Scientist: How does a nanobody grip a surface where charged, polar and greasy side chains lie close together? Covering the greasy ones helps, but burying a charge without a partner is costly.

Colleague: That is the problem here, on a LytTR family DNA-binding domain-containing protein from Pygmaiobacter massiliensis. The structures and outcomes we discuss come from a structural model, so they are plausible predictions that no experiment has verified.

Scientist: The target sequence is: MGKQPIPVSHILYIESDKRLAVFHLIKEERERFSYYEKLSVLTAQLEPFGFLRIQKSFLVNMEHIVSLTPESVILSNSTALPISRQNSKMVLKIYATWKRAHKFT

The starting nanobody is: EVKLVESGGGLVQPGGSLRLSCAASGSNIRFSIMGWYRQTPGKQRDLVADIFSIGIINYGDSVKGRFTISRDNTKNTVYLQMNSLKPEDTAVYYCYGMDYDLDTYWGQGTQVTVSS

Predicted complex (target, then binder):
């Protein structure tokens, strides 16, 4: 759970930094906040809200994906994040399914 | 320690049916994806079916319409109903799971043999 109420749509991605989950934000005065939490716990909690684990260090809000290749994702603020090679097919499949349901209606 | 344990394999005549089950035991691990791969000697493992915790289902082309995958998220259990079995379905069937930290787990496999 985050320490302050922030709309989910204002979260770009969450990064694991040692024991900290680092939330990267948009439309907020602060650009980030962090607290102690495992990214695996956040992945399970945020999966229903359109978050996608693209590699061990990055949990991404699919709402903010503007481009996706087998190797990387590009977010709405132009941030580029790598996708794990082992899970590239899974990531592409989930995003394609989500995109069909959310970005073309 | 996490173990995936398959059951339900065996010998069946062509056109018959089998139901495979796979349950996770050990820690309180949760899986984002569970599924089944199969392997014949000398070939790599092929996807039979997988099912995501959020309900996305995928089938291999050769089993579409004949096999049905389902899961019980509360029991960490995945099932494969195999109907209209053919000799080409003969293989070792492996249970597969991926957790929310992207780690993968495999069962030891169960033999399915479809023969007259």
């Amino acid at each position: 759970m985050g320490k302050q109420p922030i709309p989910v749509s204002h979260i770009l991605y969450i990064e694991s930094d040692k024991r900290l989950a680092v939330f990267h934000l948009i439309k907020e005065e602060r650009e980030r906040f962090s607290y102690y939490e495992k990214l695996s716990v956040l992945t399970a909690q945020l999966e229903p809200f359109g978050f996608l684990r693209i590699q061990k260090s990055f949990l991404v809000n699919m709402e903010h994906i503007v481009s996706l290749t087998p190797e990387s994702v590009i977010l709405s603020n132009s941030t580029a994040l790598p996708i794990s090679r082992q899970n590239s097919k899974m990531v592409l499949k989930i995003y394609a399914t989500w995109k069909r349901a959310h970005k073309f209606t | 320690e996490v173990k995936l344990v398959e059951s339900g394999g065996g010998l069946v005549q062509p056109g018959g049916s089998l139901r495979l089950s796979c349950a996770a035991s050990g820690s309180n691990i949760r899986f984002s994806i569970m599924g089944w791969y199969r392997q014949t000697p000398g070939k790599q493992r092929d996807l039979v079916a997988d099912i995501f915790s959020i309900g996305i289902i995928n089938y291999g082309d050769s089993v579409k319409g004949r096999f049905t995958i389902s899961r019980d998220n509360t029991k960490n259990t995945v099932y494969l109903q195999m109907n209209s079995l053919k000799p080409e379905d003969t293989a070792v069937y492996y249970c597969y799971g991926m957790d929310y930290d992207l780690d993968t787990y495999w069962g030891q496999g169960t033999q399915v043999t479809v023969s007259s």

Numbering runs sequentially along each chain, with no antibody scheme. Each mutant is built on and compared with the best design so far, the reference. What does Y100N, in the binder's CDR3, do?

Colleague: It ranks worse. Neither the start nor this mutant settles reliably on the target, so contacts cannot explain the cost of swapping the ring for a small amide.

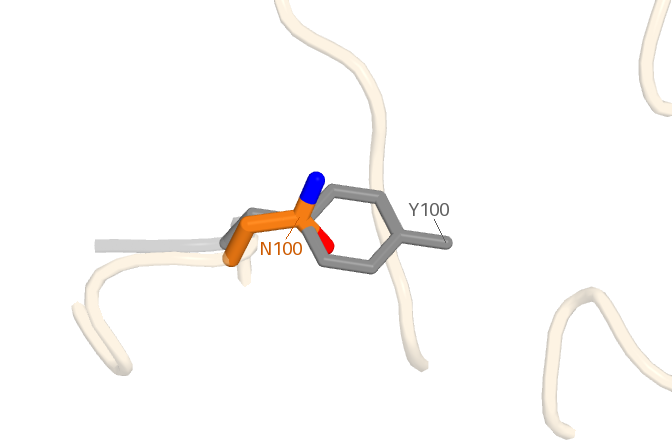
Y100N, with the old binder overlaid on the new pose and no target residue near enough to draw; close-ups show old side chains in gray, new ones in orange and target residues in blue. The close-ups each come from a single predicted structure, whose polar contacts are dashed; only those that persist from model to model count as bonds in the text.

Scientist: And S32V in CDR1, with Y100W and L102V in CDR3?

Colleague: That mutant comes out behind in the prediction. Its placement is still uncertain, and no single mutation can be blamed.

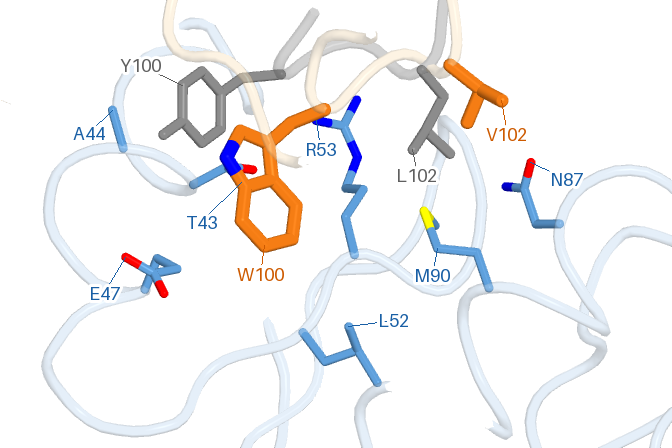
Y100W and L102V, with target residues including T43, A44, E47 and R53.

Scientist: What about S32R together with N58S in CDR2?

Colleague: Predicted affinity is higher, and this becomes the reference. A defined pose now emerges. The binder's R32 lies against the target's helical E47 and forms a salt bridge with it, while its S58 rests on the target's K93 and hydrogen-bonds to it. The charge pair may fix the orientation, though this mutant cannot separate the two mutations.

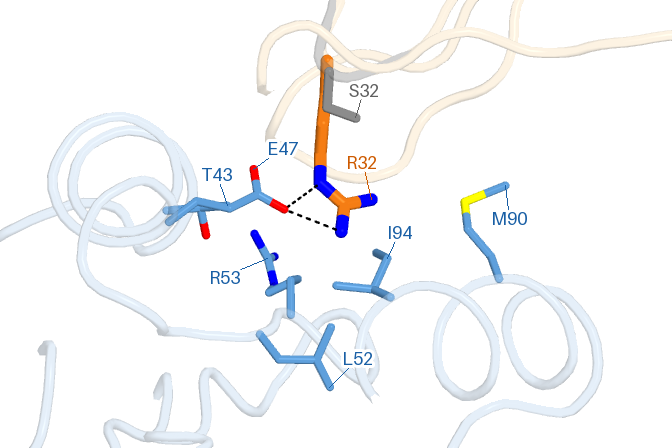
S32R, with target residues including T43, E47 and M90.

Scientist: What happens with L102K?

Colleague: It is a far poorer predicted binder. In the reference, L102 nestles against the target's R53, Q55 and K56; with lysine, the model cannot place the binder reliably. A positive charge is probably unwelcome between an arginine and a lysine.

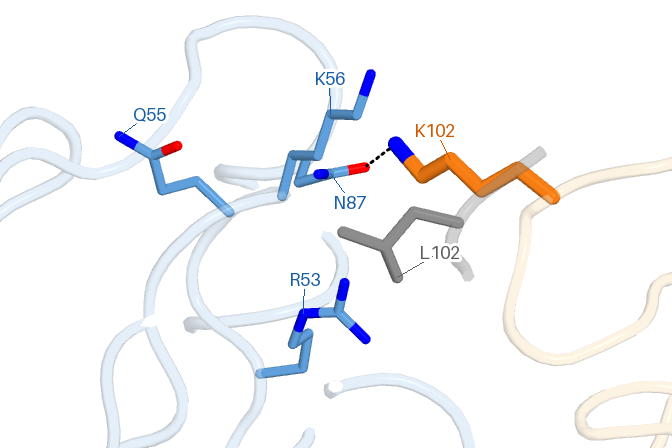
L102K, with the target's R53, Q55, K56 and N87.

Scientist: Suppose N28I in CDR1 comes with R32S and S58N.

Colleague: The combination ranks worse. Position 28 has no lasting contact with either residue, and N58 engages the target's K93 just as serine does. S32, however, only grazes the target's E47. The binder's S53 and Y100 gain hydrogen bonds to that glutamate, but these may be a poor substitute for the salt bridge.

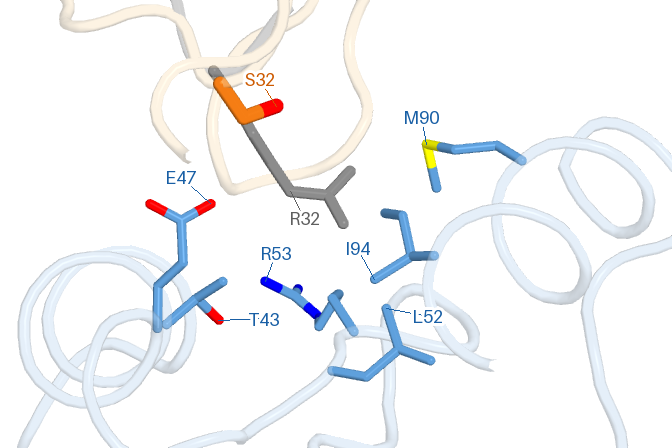
R32S, with target residues including E47, L52 and R53.

Scientist: How do F52L and I54N fare, both in CDR2?

Colleague: They are expected to reduce affinity sharply, and the pose becomes uncertain. The binder's F52 covers the target's M90 and I94, a greasy helical patch, whereas its I54 only brushes the target's E47. Losing the broad ring is the likelier cause, but the mutations come together.

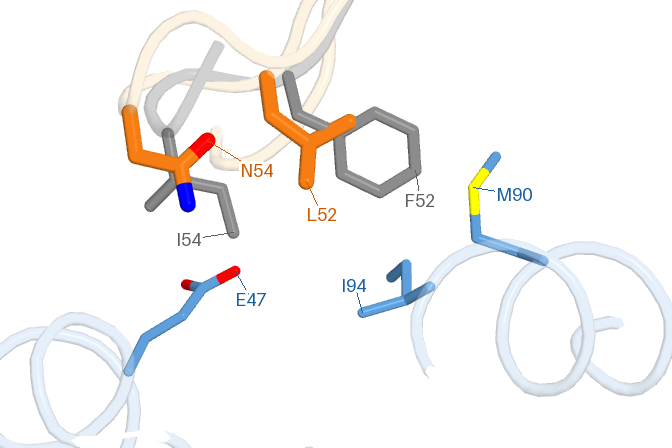
F52L and I54N, with the target's E47, M90 and I94.

Scientist: And D101Y, in CDR3?

Colleague: Predicted affinity is much lower. D101 sits against the target's S40 and forms a salt bridge with its R53, and the tyrosine mutant has no dependable pose. Tyrosine removes the negative charge and adds bulk, either of which could spoil the fit.

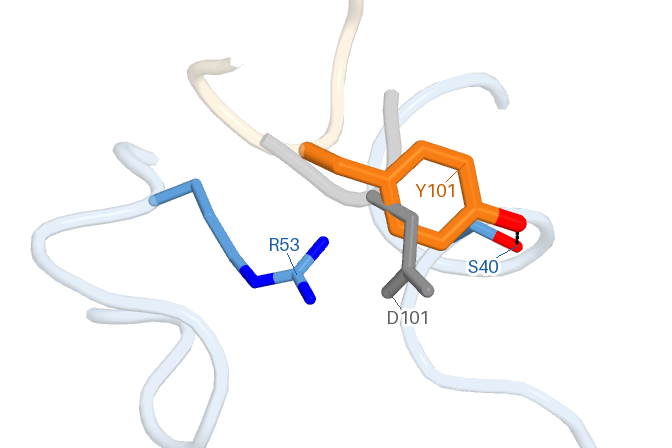
D101Y, with the target's S40 and R53.

Scientist: What does R32S do by itself?

Colleague: It comes out behind in the prediction. The salt bridge to the target's E47 gives way to a glancing contact. Again the binder's S53 and Y100 hydrogen-bond to E47, and Y100 also leans on it. This isolates the arginine's contribution and suggests that neutral partners do not make up for it.

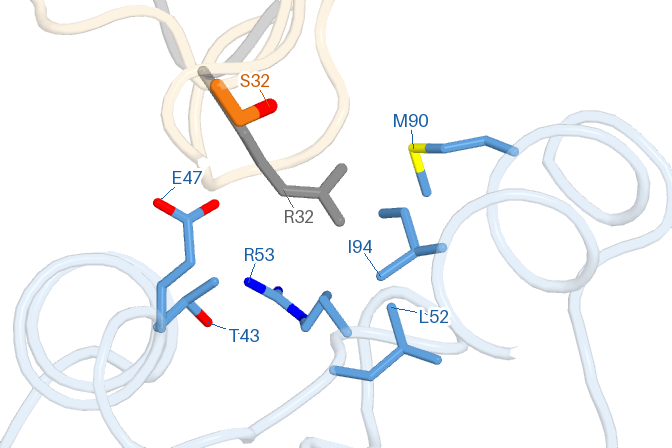
R32S alone, with target residues including T43, E47 and R53.

Scientist: What about R30I, also in CDR1?

Colleague: Predicted affinity is essentially unchanged, and the reference stays. R30 only skims the target's A44, and isoleucine makes no persistent contact. This arginine has no charged partner on the target, which may be why it is dispensable.

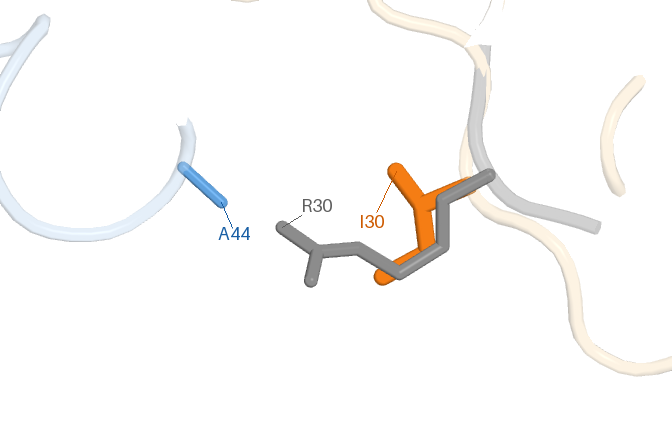
R30I, with the target's A44.

Scientist: And R32Y?

Colleague: It ranks far worse. Arginine's contact and salt bridge with the target's E47 are gone, and no clear pose remains. Tyrosine lacks the charge, as serine does, and its rigid ring may also be hard to accommodate.

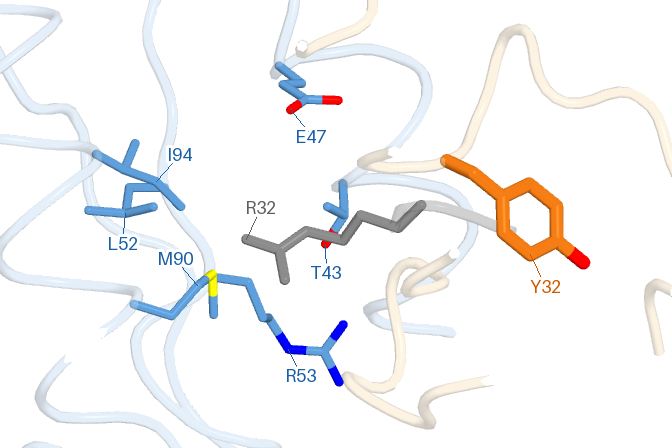
R32Y, with target residues including E47, M90 and I94.

Scientist: What does M98Q do in CDR3?

Colleague: It is expected to enhance affinity, and it joins R32 and S58 in the reference. Methionine makes only faint contact with the target's loop residue N87. Glutamine hydrogen-bonds to N87 and rests against the target's M90, so a similar reach with a polar tip seems to suit this spot. The binder's R32 loses its close packing on E47 but keeps the salt bridge.

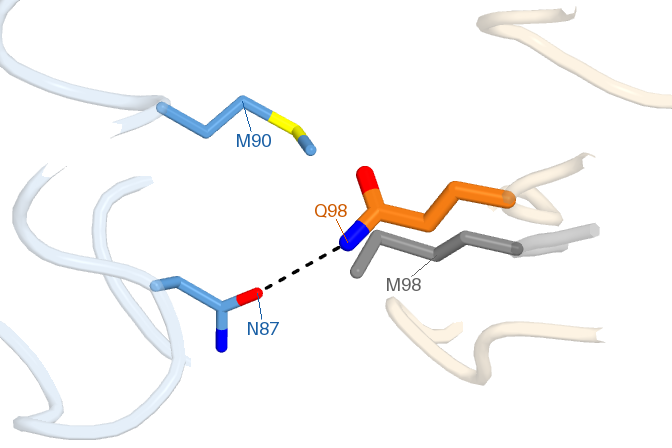
M98Q, with the target's N87 and M90.

Scientist: How about I54D, S58A and L102I together?

Colleague: This is a better predicted binder, and all three carry forward. The binder's I54 now lies on the target's P48, while D54 has no regular contact. S58 by now only brushes the target's K93 and T97, whereas A58 sits against K89 and M90. I102 keeps leucine's contacts with R53 and K56 but lets go of Q55.

Elsewhere, the binder's D50 and F52 gain contact with M90, and its framework D61 forms a salt bridge with K89. CDR2 may be seating more closely on that helix, but no one mutation can take the credit.

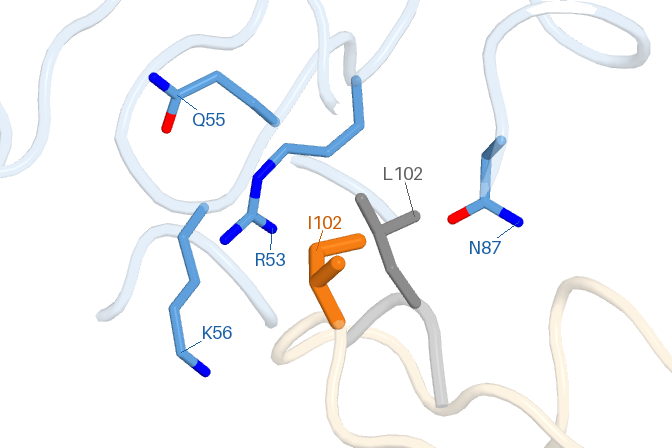
L102I, with the target's R53, Q55, K56 and N87.

Scientist: What if R32S, Q98M and I102L restore those starting residues?

Colleague: The mutant falls far behind in the prediction. In the reference these positions supply the salt bridge to the target's E47, the hydrogen bond to N87 and the packing on R53 and K56; now the placement is unreliable. That fits the earlier single mutations at 32 and 98, but leaves the effect of I102L open.

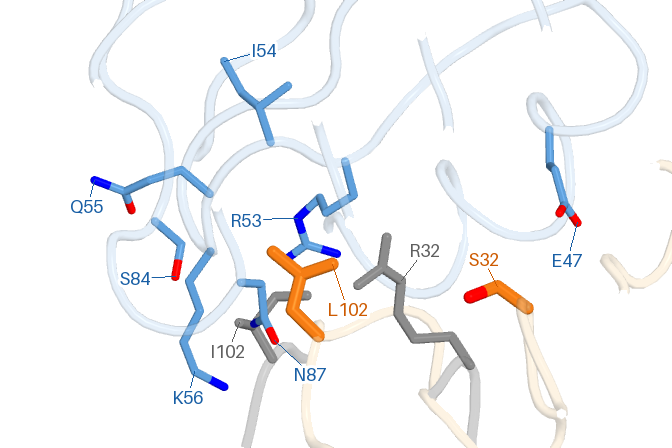
I102L and R32S, with target residues including E47, R53 and K56.

Scientist: And R32Q with Y100N?

Colleague: Predicted affinity is far lower, with no settled pose. Glutamine cannot form R32's salt bridge with the target's E47. Y100 lies across the target's S40, T43 and A44, with a backbone hydrogen bond to R53, and asparagine would cover much less of that helix. Both losses could contribute.

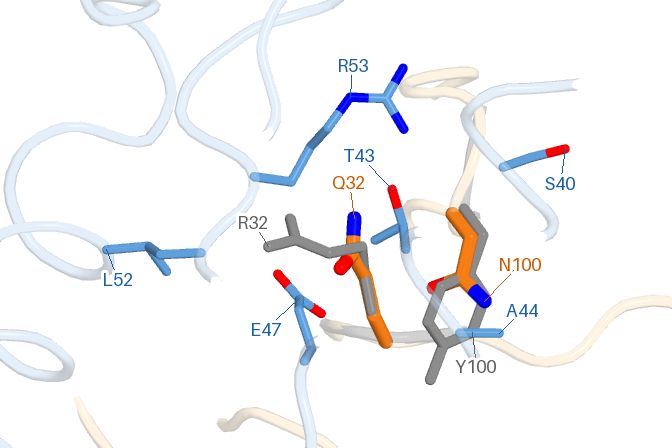
Y100N and R32Q, overlaid on the reference pose, with target residues including S40, T43, A44 and E47.

Scientist: What about R32K, with Y59R in CDR2 and Y96N in CDR3?

Colleague: They rank far worse, and the model finds no convincing pose. Lysine keeps the charge that R32 offers the target's E47, but has a different reach and shape. Y59 only grazes the target's K89, which might repel an arginine. Y96 has no stable target contact, though it could support the nanobody's fold. Lysine at 32 therefore cannot be judged separately.

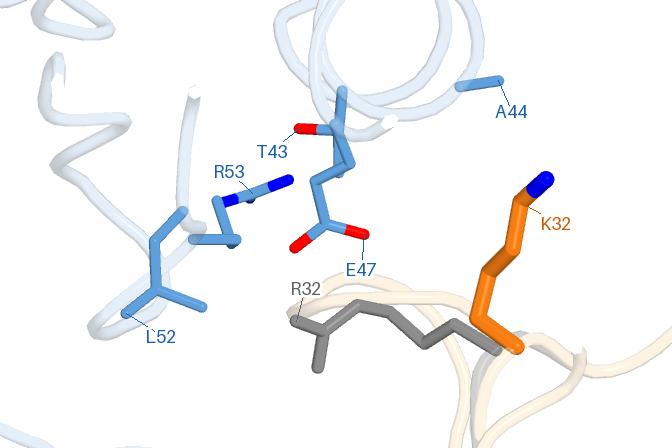
R32K, overlaid on the reference pose, with target residues including T43, A44 and E47.

Scientist: And R32H, with F52R and I57P in CDR2?

Colleague: That is a much poorer predicted binder, again without a reliable placement. Histidine is shorter than arginine and mostly neutral, so it is probably a weak partner for the target's E47. F52 lies against the target's E47, M90 and I94, and arginine would bring charge onto a partly greasy patch. I57 only skims M90 and K93, but proline could distort the backbone. Their separate effects are unknown.

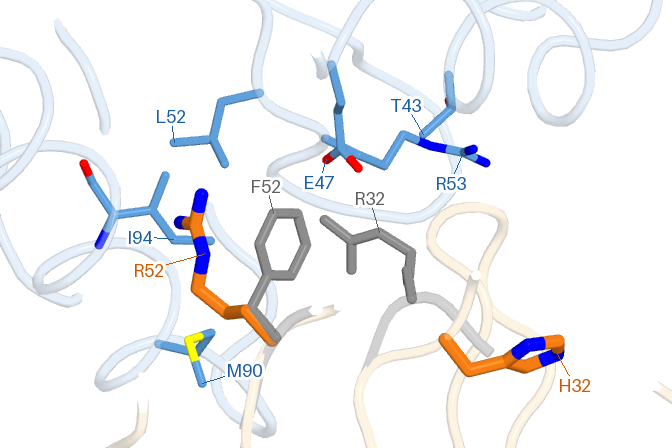
F52R and R32H, overlaid on the reference pose, with target residues including E47, M90 and I94.

Scientist: Which design is best overall?

Colleague: The one carrying S32R, I54D, N58A, M98Q and L102I. It ranks far better than the start, although its predicted interface is only moderately certain.

Its sequence is: EVKLVESGGGLVQPGGSLRLSCAASGSNIRFRIMGWYRQTPGKQRDLVADIFSDGIIAYGDSVKGRFTISRDNTKNTVYLQMNSLKPEDTAVYYCYGQDYDIDTYWGQGTQVTVSS

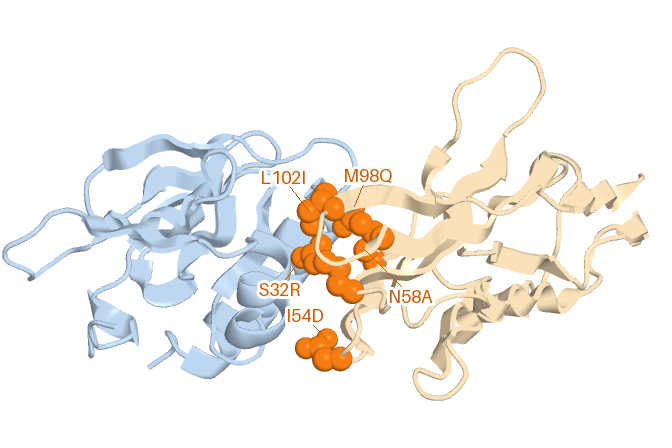
The whole final complex, with the target pale blue, the binder pale orange and side chains that differ from the start as orange spheres.

Scientist: So what does this target want from a binder?

Colleague: The predictions favor arginine at binder position 32, facing the target's E47, and glutamine at 98, reaching its N87. They favor nonpolar cover for the helix bearing M90 and I94, supplied by the binder's I33, F52, I56 and A58, though none is tested alone.

In CDR3, they favor keeping an aromatic residue at 100 against the target's T43 and A44, specifically tyrosine, along with aspartate at 101 and an aliphatic residue at 102 beside R53 and K56. In the final model, D101 hydrogen-bonds to the target's S40 and, through backbone, to K56, without its earlier salt bridge to R53. The binder's D61 and D103 pair with the target's K89 and K56 respectively, and its Y37 and T104 hydrogen-bond to Q86.

The predictions argue against serine or tyrosine at 32, tyrosine at 101 and lysine at 102, and, less directly, against replacing F52. Outside these anchors, position 30 appears to tolerate change.